The surface in question belongs to a bacterial acetyltransferase of the isoleucine patch superfamily. It combines strands rich in leucine, isoleucine and valine, a short helical stretch bearing a phenylalanine, and loops dotted with polar side chains.

The target's sequence is: MRFQRASQTKSELETSLKECRRRPHSNIHKGKLILSPEIFTTAGSQTNVVISRFSILDNTGSIHIGPWCMIGARARIYTHDHCHQGREPLLAIQERHGVVWQDKYFGKDVWIHENAIVLYQASILPDGFVLGAGSVLTKNPGSYEIWAGVPAKKIADRRELSPTEIKTFFEKPAFSLKEYLHLDELNDTRF

The starting minibinder, 63 residues long, is: MYEVIVDLPDGVMVRLPFGNPIFFPEDTELVFESDSLEEIEAIAKAFKEANPDIDFEMRIEES

Co-folded model of the target and the binder:
């Protein structure tokens, strides 16, 4: 019966609205950006945490970034979201209930490629995680996993990649870019 | 655990000691943490040297 399904949905909505209300109204929580770099050379050398140009780090929640991490250019790291429940105007919901937010934790050796988006629901990006360029991460991945797509899905595990696959990665492509473009003047076209 | 805590004003372009410049459109509490006081002091010095034109407060705390 449709009313019984609607009744259960209403209960879930009421729970979600109560959860939204627990966040500060109209006052946006302001978190910290916490970097745990590891300086592996003498002072003043490049270190092991890189945050590239035009990235947006949403500090509604705090963001913790371990050593050896790379956040690619124009990446978006979100720590909050809005309640979308029901038919009430979303700004009215936000004014009464605020936003949902949570802290986000990057382990070590996490690489977020260019233009990737990390949604607030992905609260833990564990050690060795890789997110492909232009991907949208919607949930927590596992350690040393490679994820890509919209929404992102696991496509590989770094711990299972063999040394032979590394060599293949660096070999010349099946076609030569030099031969394809007739670019003798470039001399050394790889990939 | 040691922390250097930087209170950044809004609208600043900040050079991290070990990264590319980042724009902070809103005031931000930027924290560097390490188990090594020597590393924290080096980071604090490098941060001041990289950002001579920004008016910010900086402190070192043990947690």
């Amino acid at each position: 019966m449709r009313f019984q399904r609607a009744s259960q949905t209403k209960s879930e909505l009421e729970t979600s609205l109560k959860e939204c209300r627990r966040r500060p109204h109209s006052n946006i929580h302001k978190g910290k950006l916490i970097l745990s770099p590891e300086i592996f050379t003498t002072a003043g050398s490049q270190t092991n945490v890189v945050i590239s140009r035009f990235s947006i780090l949403d500090n509604t929640g705090s963001i913790h970034i371990g050593p050896w991490c790379m956040i690619g250019a124009r990446a978006r790291i979100y720590t909050h979201d809005h309640c979308h429940q029901g038919r009430e105007p979303l700004l009215a919901i936000q004014e009464r209930h605020g936003v949902v937010w949570q802290d986000k934790y990057f382990g070590k050796d996490v690489w977020i490629h260019e233009n990737a988006i990390v949604l607030y629901q992905a609260s833990i990006l564990p050690d060795g995680f890789v997110l492909g360029a232009g991907s949208v991460l919607t949930k927590n991945p596992g350690s040393y996993e490679i994820w890509a797509g919209v929404p992102a899905k696991k496509i590989a595990d770094r711990r299972e990649l063999s040394p032979t696959e590394i060599k293949t990665f660096f070999e010349k492509p099946a076609f030569s870019l030099k031969e394809y473009l007739h670019l003798d003047e470039l001399n050394d076209t790889r990939f | 655990m040691y922390e250097v805590i930087v209170d950044l004003p809004d609208g600043v372009m900040v050079r991290l000691p070990f990264g590319n410049p980042i724009f902070f459109p809103e005031d931000t509490e930027l924290v560097f943490e390490s188990d090594s006081l020597e590393e924290i002091e080096a980071i604090a010095k490098a941060f001041k040297e990289a950002n001579p034109d920004i008016d910010f407060e900086m402190r070192i705390e043990e947690s």

All structures here are computed, so every effect on binding is a prediction and not a measurement. Each candidate makes replacements in the best binder so far, called the baseline.

## Candidate 1: L16N, I22A

Binder Leu16 and Ile22 sit on strands 2 and 3, with no contacts to assign because the starting design has no reliable placement on the target. How do L16N and I22A look for binding?

Poor: predicted binding deteriorates, and the starting design stays. Both replacements remove hydrophobic surface, but this candidate cannot be placed either, so no contacts explain the decline.

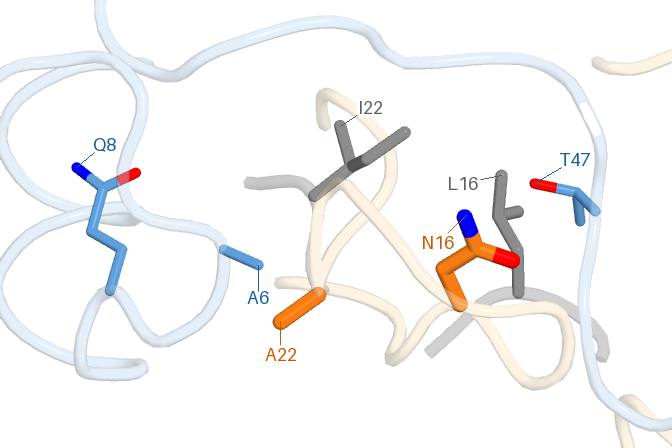
L16N and I22A near target Ala6, Gln8 and Thr47, with the old binder overlaid on the new pose, old side chains gray, new ones orange and target residues blue. These views use one predicted model apiece and draw its polar contacts as dashes; the discussion ignores those that don't recur across predictions.

## Candidate 2: I22Y, E29L, V31A, F32W

I22Y on strand 3 joins E29L, V31A and F32W on strand 4, all at positions without established contacts. Is it true that this candidate is predicted to bind more poorly?

No, it is predicted to bind far more strongly and becomes the baseline. Binder Tyr22 rests on target Ile51 and hydrogen-bonds to Ser55, while binder Leu29 and Trp32 meet target Lys32 and Leu35, respectively. The backbones of binder Leu29 and Ala31 pair with the target strand carrying Leu33 and Leu35. Strand pairing flanked by hydrophobic packing probably settles the binder, though no single replacement can take the credit.

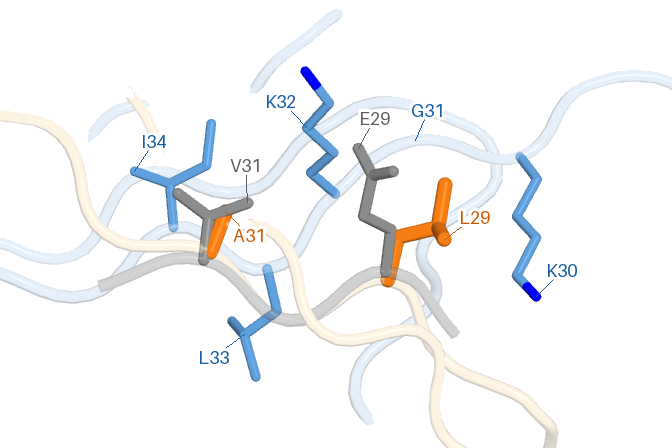
V31A and E29L beside target Lys30 through Ile34.

## Candidate 3: R15Q, E39M

Binder Arg15, on strand 2, has no lasting target contact, while Glu39, on the helix, touches target Pro37. Would R15Q with E39M bind more weakly or more strongly?

More strongly, the prediction says, and both are kept. Binder Gln15 stays unengaged, Met39 meets target Thr41, and binder Asn20 gains packing against target Val50 and Ile51. Uncharged methionine may suit the target's helix better, although its effect is not isolated.

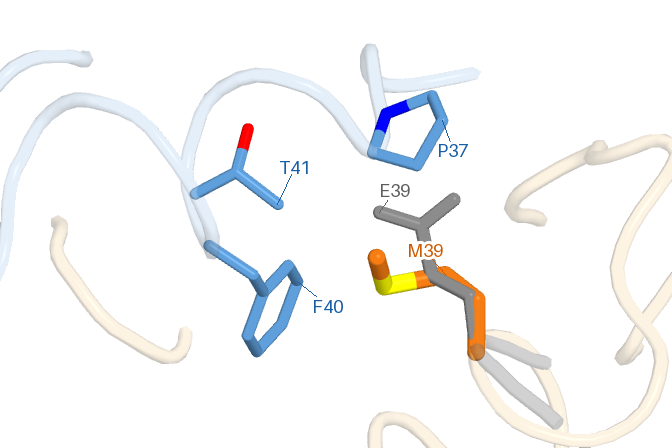
E39M with target Pro37, Phe40 and Thr41.

## Candidate 4: E3H, F18L, N20G, Y22I

Binder Glu3 forms a salt bridge with target Lys32, and the binder's loop residue Phe18 nestles against target Ile39, Phe40 and Ser45. Binder Asn20 and Tyr22 hydrogen-bond to the target backbone at Ile51 and Ser55. Might E3H, F18L, N20G and Y22I make a weaker binder?

Yes, a far weaker one in the model, so the baseline stands. No dependable placement remains, plausibly because a charge pair, aromatic packing and side-chain hydrogen bonds are surrendered together.

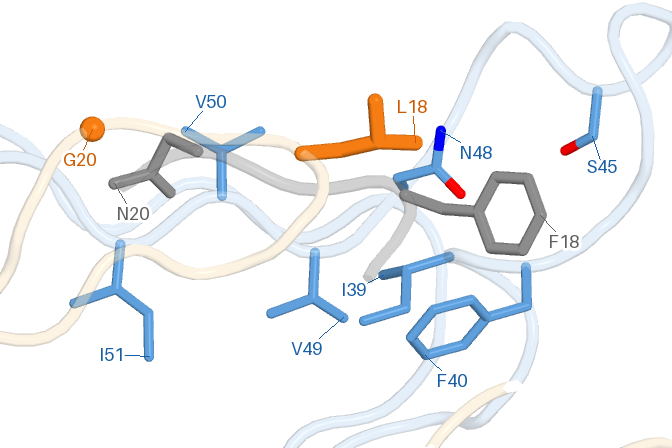
F18L and N20G with target Ile39, Phe40, Asn48 and Ile51.

## Candidate 5: E3Y, Y22H, L30G, I43L

Binder Glu3 and Tyr22 engage target Lys32 and Ile51. Binder Leu30 covers target Leu33 and Leu35, and binder Ile43 meets target Pro37 and Phe40. After E3Y, Y22H, L30G and I43L, does binding go down?

Yes, predicted binding falls steeply, and none is kept. The binder no longer has a clear position. Glycine may contribute, since it removes a hydrophobic side chain and tends to destabilize strands.

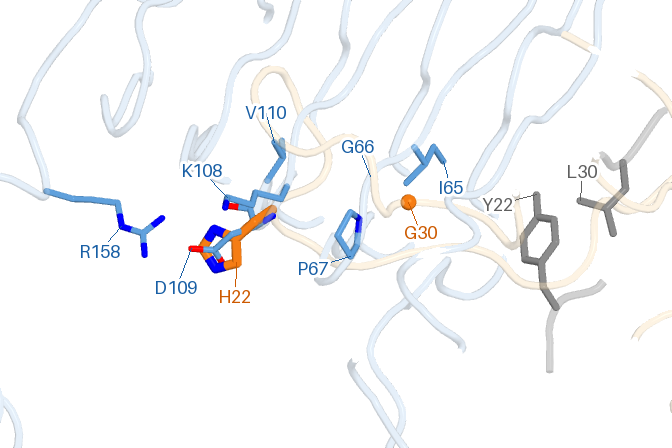
Y22H and L30G overlaid on the earlier pose, with target Ile65, Pro67, Lys108 and Arg158.

## Candidate 6: L16Y, P17F

Binder Leu16 only grazes target Leu35 and Ile51, and its loop neighbor Pro17 brushes target Phe40. What is the outlook for L16Y with P17F?

Poor: modeled binding deteriorates sharply, and the pair is dropped. Binder Tyr16 reaches target Leu35 and Val49, and binder Phe17 finds target Leu177. However, binder Phe18 loses its backbone hydrogen bond to target Asn48. The added rings, or the loss of proline's rigidity, may distort the loop.

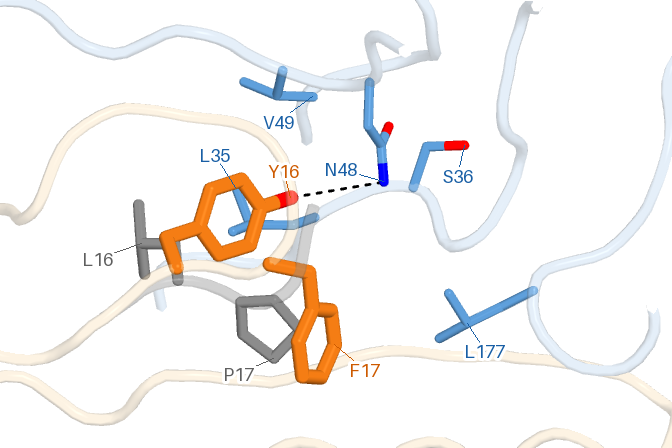
L16Y and P17F near target Leu35, Val49 and Leu177, with the old binder overlaid on the new pose.

## Candidate 7: W32K, E33R, I43D

Binder Trp32 and Glu33 lie against target Leu35 and Ile34, and binder Ile43 against target Pro37 and Phe40. A colleague might expect W32K, E33R and I43D to weaken binding; does the prediction agree?

Yes, by a wide margin, and the baseline is unchanged. The candidate cannot be placed reliably, perhaps because burying new charges against hydrophobic side chains strips away their water without compensation.

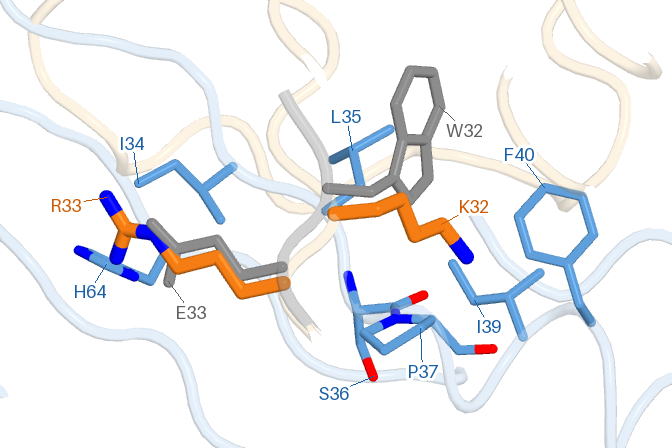
W32K and E33R overlaid on the earlier pose, with target Ile34, Leu35 and Phe40.

## Candidate 8: L16I, I54V

Binder Leu16 lightly contacts target Leu35 and Ile51, while binder Ile54, in a loop, has no consistent target partner. Would L16I with I54V weaken binding or strengthen it?

Strengthen it, according to the model, and both carry forward. Binder Ile16 now also brushes target Val49, binder Val54 remains unengaged, and binder Ser34 picks up target Pro37. Isoleucine's preference for strands may help, but these modest contact changes do not clearly explain the gain.

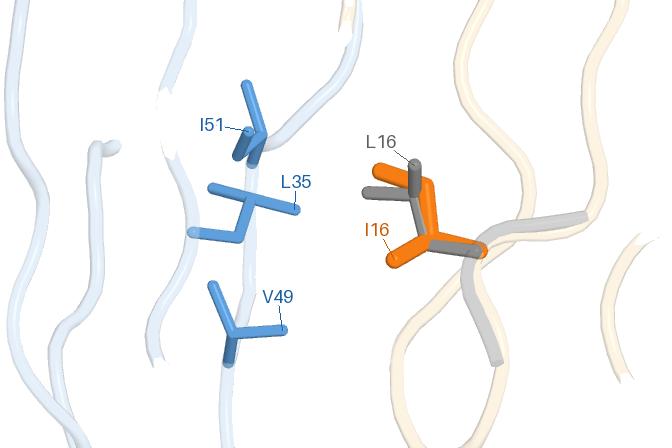
L16I with target Leu35, Val49 and Ile51.

## Candidate 9: Y22I, D27N, W32F

Binder Tyr22 spans target Ile51 and Ser52 and hydrogen-bonds to the Ser55 backbone. Binder Asp27 forms a salt bridge with target Lys30, and binder Trp32 covers target Leu35. Could Y22I, D27N and W32F make this a weaker binder?

Yes, it is predicted to be much weaker and is set aside. Binder Phe32 adds target Ile39 and Phe40, but binder Ile22 keeps only target Ile51, and neutral Asn27 on the binder forfeits the salt bridge. The extra packing apparently cannot offset the losses.

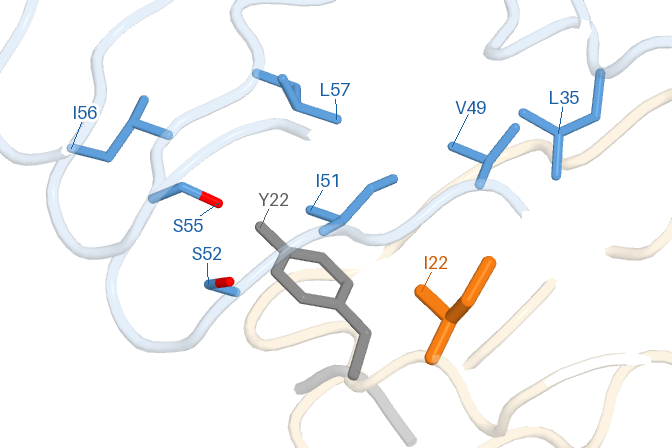
Y22I with target Ile51, Ser52 and Ser55.

## Candidate 10: Y22M, L30V

Binder Tyr22 holds the same contacts, and binder Leu30 lies across target Leu33 and Leu35. Does binding drop after Y22M and L30V?

Yes, computed binding drops, so neither is adopted. Binder Met22 touches target Ile51 but has no hydroxyl to offer Ser55, while the binder's shorter Val30 reaches only target Leu35. Either loss could be responsible.

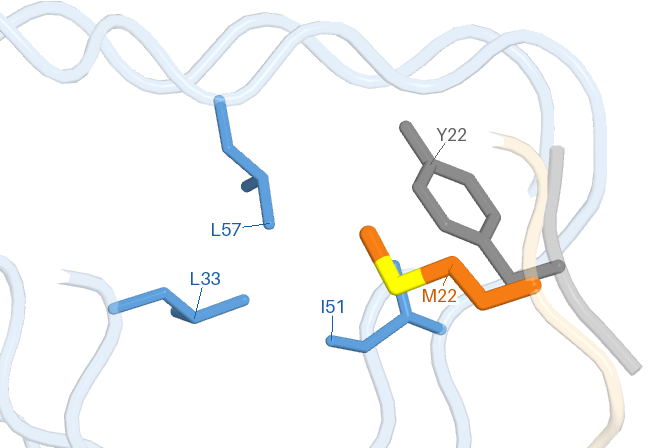
Y22M near target Leu33, Ile51 and Leu57, with the old binder overlaid on the new pose.

## Candidate 11: E3G, P17K, D27G, L29E

Binder Glu3 and Asp27 pair with target Lys32 and Lys30, and binder Leu29 leans on both lysines. Binder Pro17 meets target Phe40. How does binding look with E3G, P17K, D27G and L29E?

Much worse in the prediction, and the baseline holds. No well-defined complex emerges. Glutamate near the lysines seemingly cannot make up for the lost salt bridges and packing, and the glycines may loosen the fold.

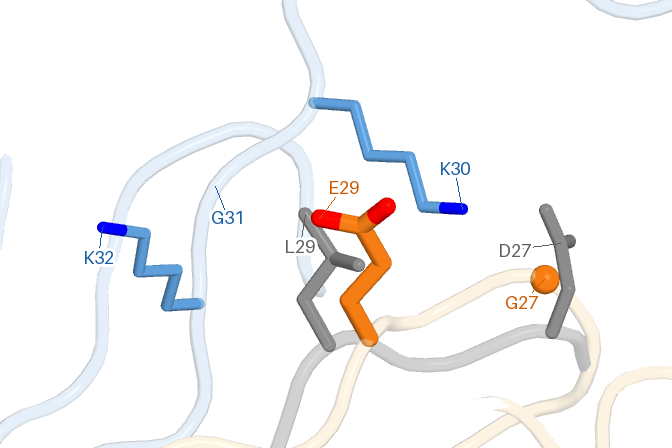
L29E and D27G overlaid on the earlier pose, with target Lys30, Gly31 and Lys32.

## Candidate 12: F18I, N20Y, L29R, I43H

Binder Phe18 and Ile43 both press on target Phe40. Binder Asn20 hydrogen-bonds to the backbone of target Ile51, and binder Leu29 touches target Lys30 and Lys32. Is it fair to expect poorer binding from F18I, N20Y, L29R and I43H?

Yes, predicted binding is far poorer, and all are discarded. The binder lacks a trustworthy placement. Arginine may repel the lysines, and tyrosine may be too bulky for asparagine's spot, but the effects cannot be separated.

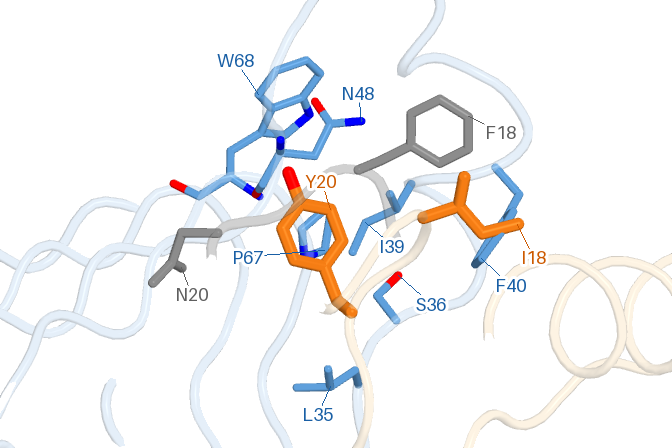
F18I and N20Y overlaid on the earlier pose, with target Ile39, Phe40, Asn48 and Trp68.

## Candidate 13: D10A, F18H, P21Q

Binder Phe18 contacts target Ile39 and Phe40 and pairs backbones with Asn48. Binder Pro21 skims target Ile51, and binder Asp10 has no stable target contact. Would D10A, F18H and P21Q give weaker or stronger binding?

Stronger, as modeled, making this the new baseline. Binder His18 keeps the old contacts and adds packing with target Ser45, a hydrogen bond to the Gln46 backbone and backbone pairing with Val49. A ring with polar nitrogens plausibly suits this border between hydrophobic helix and polar loop. Binder Ala10 and Gln21 gain no contacts but could act through the fold. The salt bridge to target Lys30 disappears.

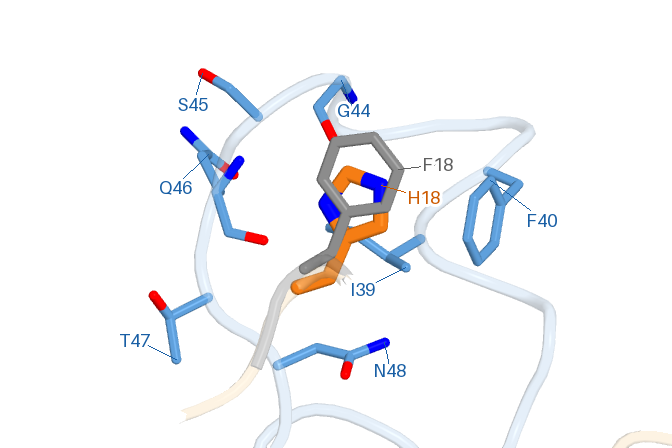
F18H with target Ile39, Phe40, Ser45, Gln46 and Asn48.

## Candidate 14: F24A, L29I, L30V, E33M

Binder Phe24 and Leu30 share target Leu33, while binder Leu29 and Glu33 touch target Lys32 and Ile34. Might F24A, L29I, L30V and E33M leave the binder weaker?

Yes, much weaker by prediction, so none survives. The strand 4 replacements retain their partners, but binder Ala24 falls short of the target. Binder His18 and Tyr22 also lose their hydrogen bonds to target Gln46 and Ser55, suggesting that altered packing is felt across the interface.

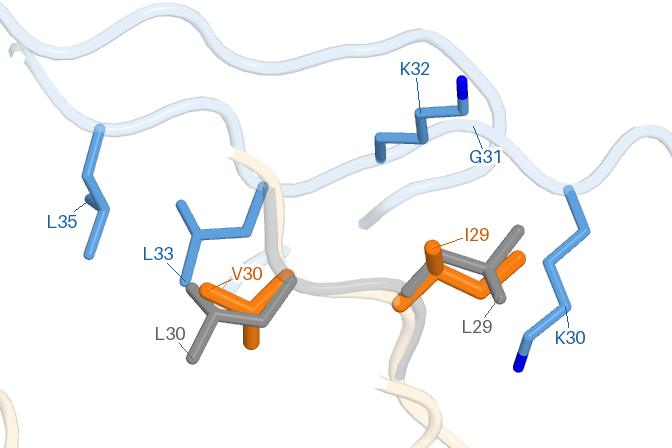
L29I and L30V with target Lys32, Leu33 and Leu35.

## Candidate 15: Y22L, I43T, A46I

On the binder's helix, Ile43 and Ala46 sit against target Phe40, while binder Tyr22 bonds to target Ser55. With Y22L, I43T and A46I, does binding decline?

Yes, modeled binding declines greatly, and the baseline remains. The binder shifts: its Leu22 keeps only target Ile51, its Thr43 trades target Pro37 for Thr41, and its Ile46 meets target Thr42. Binder His18 loses target Phe40 and its bonds to Gln46 and Asn48. Extra bulk in place of alanine may push the helix aside.

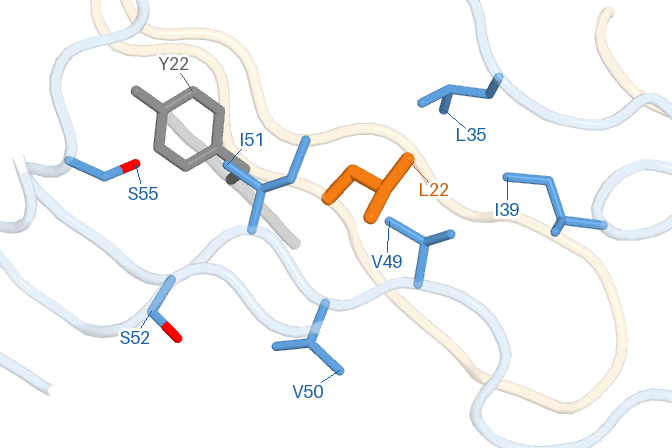
Y22L with target Ile51, Ser52 and Ser55.

## Candidate 16: H18F, L29I, L30F

Binder His18 bridges the target's helix and adjoining loop, and binder Leu29 and Leu30 line target Lys32, Leu33 and Leu35. Is it true that H18F, L29I and L30F should weaken binding?

Yes, the predicted loss is large, and they are not kept. Binder Ile29 and Phe30 retain their partners, but binder Phe18 gives up target Ser45 and the Gln46 hydrogen bond. The salt bridge to target Lys30 returns without rescuing the result. Both the less polar ring and the reshaped strand could contribute.

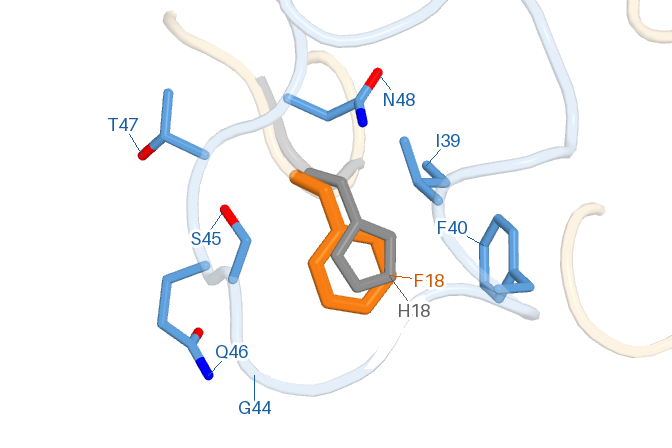
H18F with target Ile39, Phe40, Ser45 and Gln46.

## What the target wants

The best design overall is candidate 13: MYEVIVDLPAGVMVQIPHGNQYFFPEDTLLAWESDSLEMIEAIAKAFKEANPDVDFEMRIEES

It carries D10A, R15Q, L16I, F18H, P21Q, I22Y, E29L, V31A, F32W, E39M and I54V, and is predicted to bind far better than the start, through a confidently modeled interface.

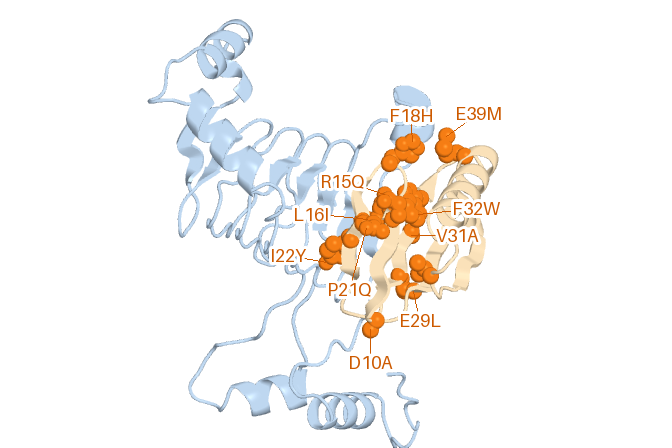
The final complex, with the target pale blue, the binder pale orange and side chains that differ from the start as orange spheres.

The predictions favor a binder strand whose backbone, at positions 29 and 31, pairs with target Leu33 and Leu35. Binder Phe24, Leu30 and Trp32 cover those leucines, while binder Leu29 and acidic Glu3 attend to target Lys32. Against the target helix around Phe40, the favored face is nonpolar: binder Met39, Ile43 and a small Ala46.

Along the target's loops and neighboring strand, the models prefer side chains that both pack and hydrogen-bond to backbone: binder His18, Asn20 and Tyr22, reaching target Gln46, Ile51 and Ser55, respectively. Every candidate that replaces Tyr22 is predicted to bind worse, though always alongside other replacements. The salt bridge to target Lys30 appears dispensable.

With the same caution about combined replacements, the predictions argue against charges facing hydrophobic patches, glycine or alanine in place of contacting side chains, and added bulk at binder positions 16, 17 and 46.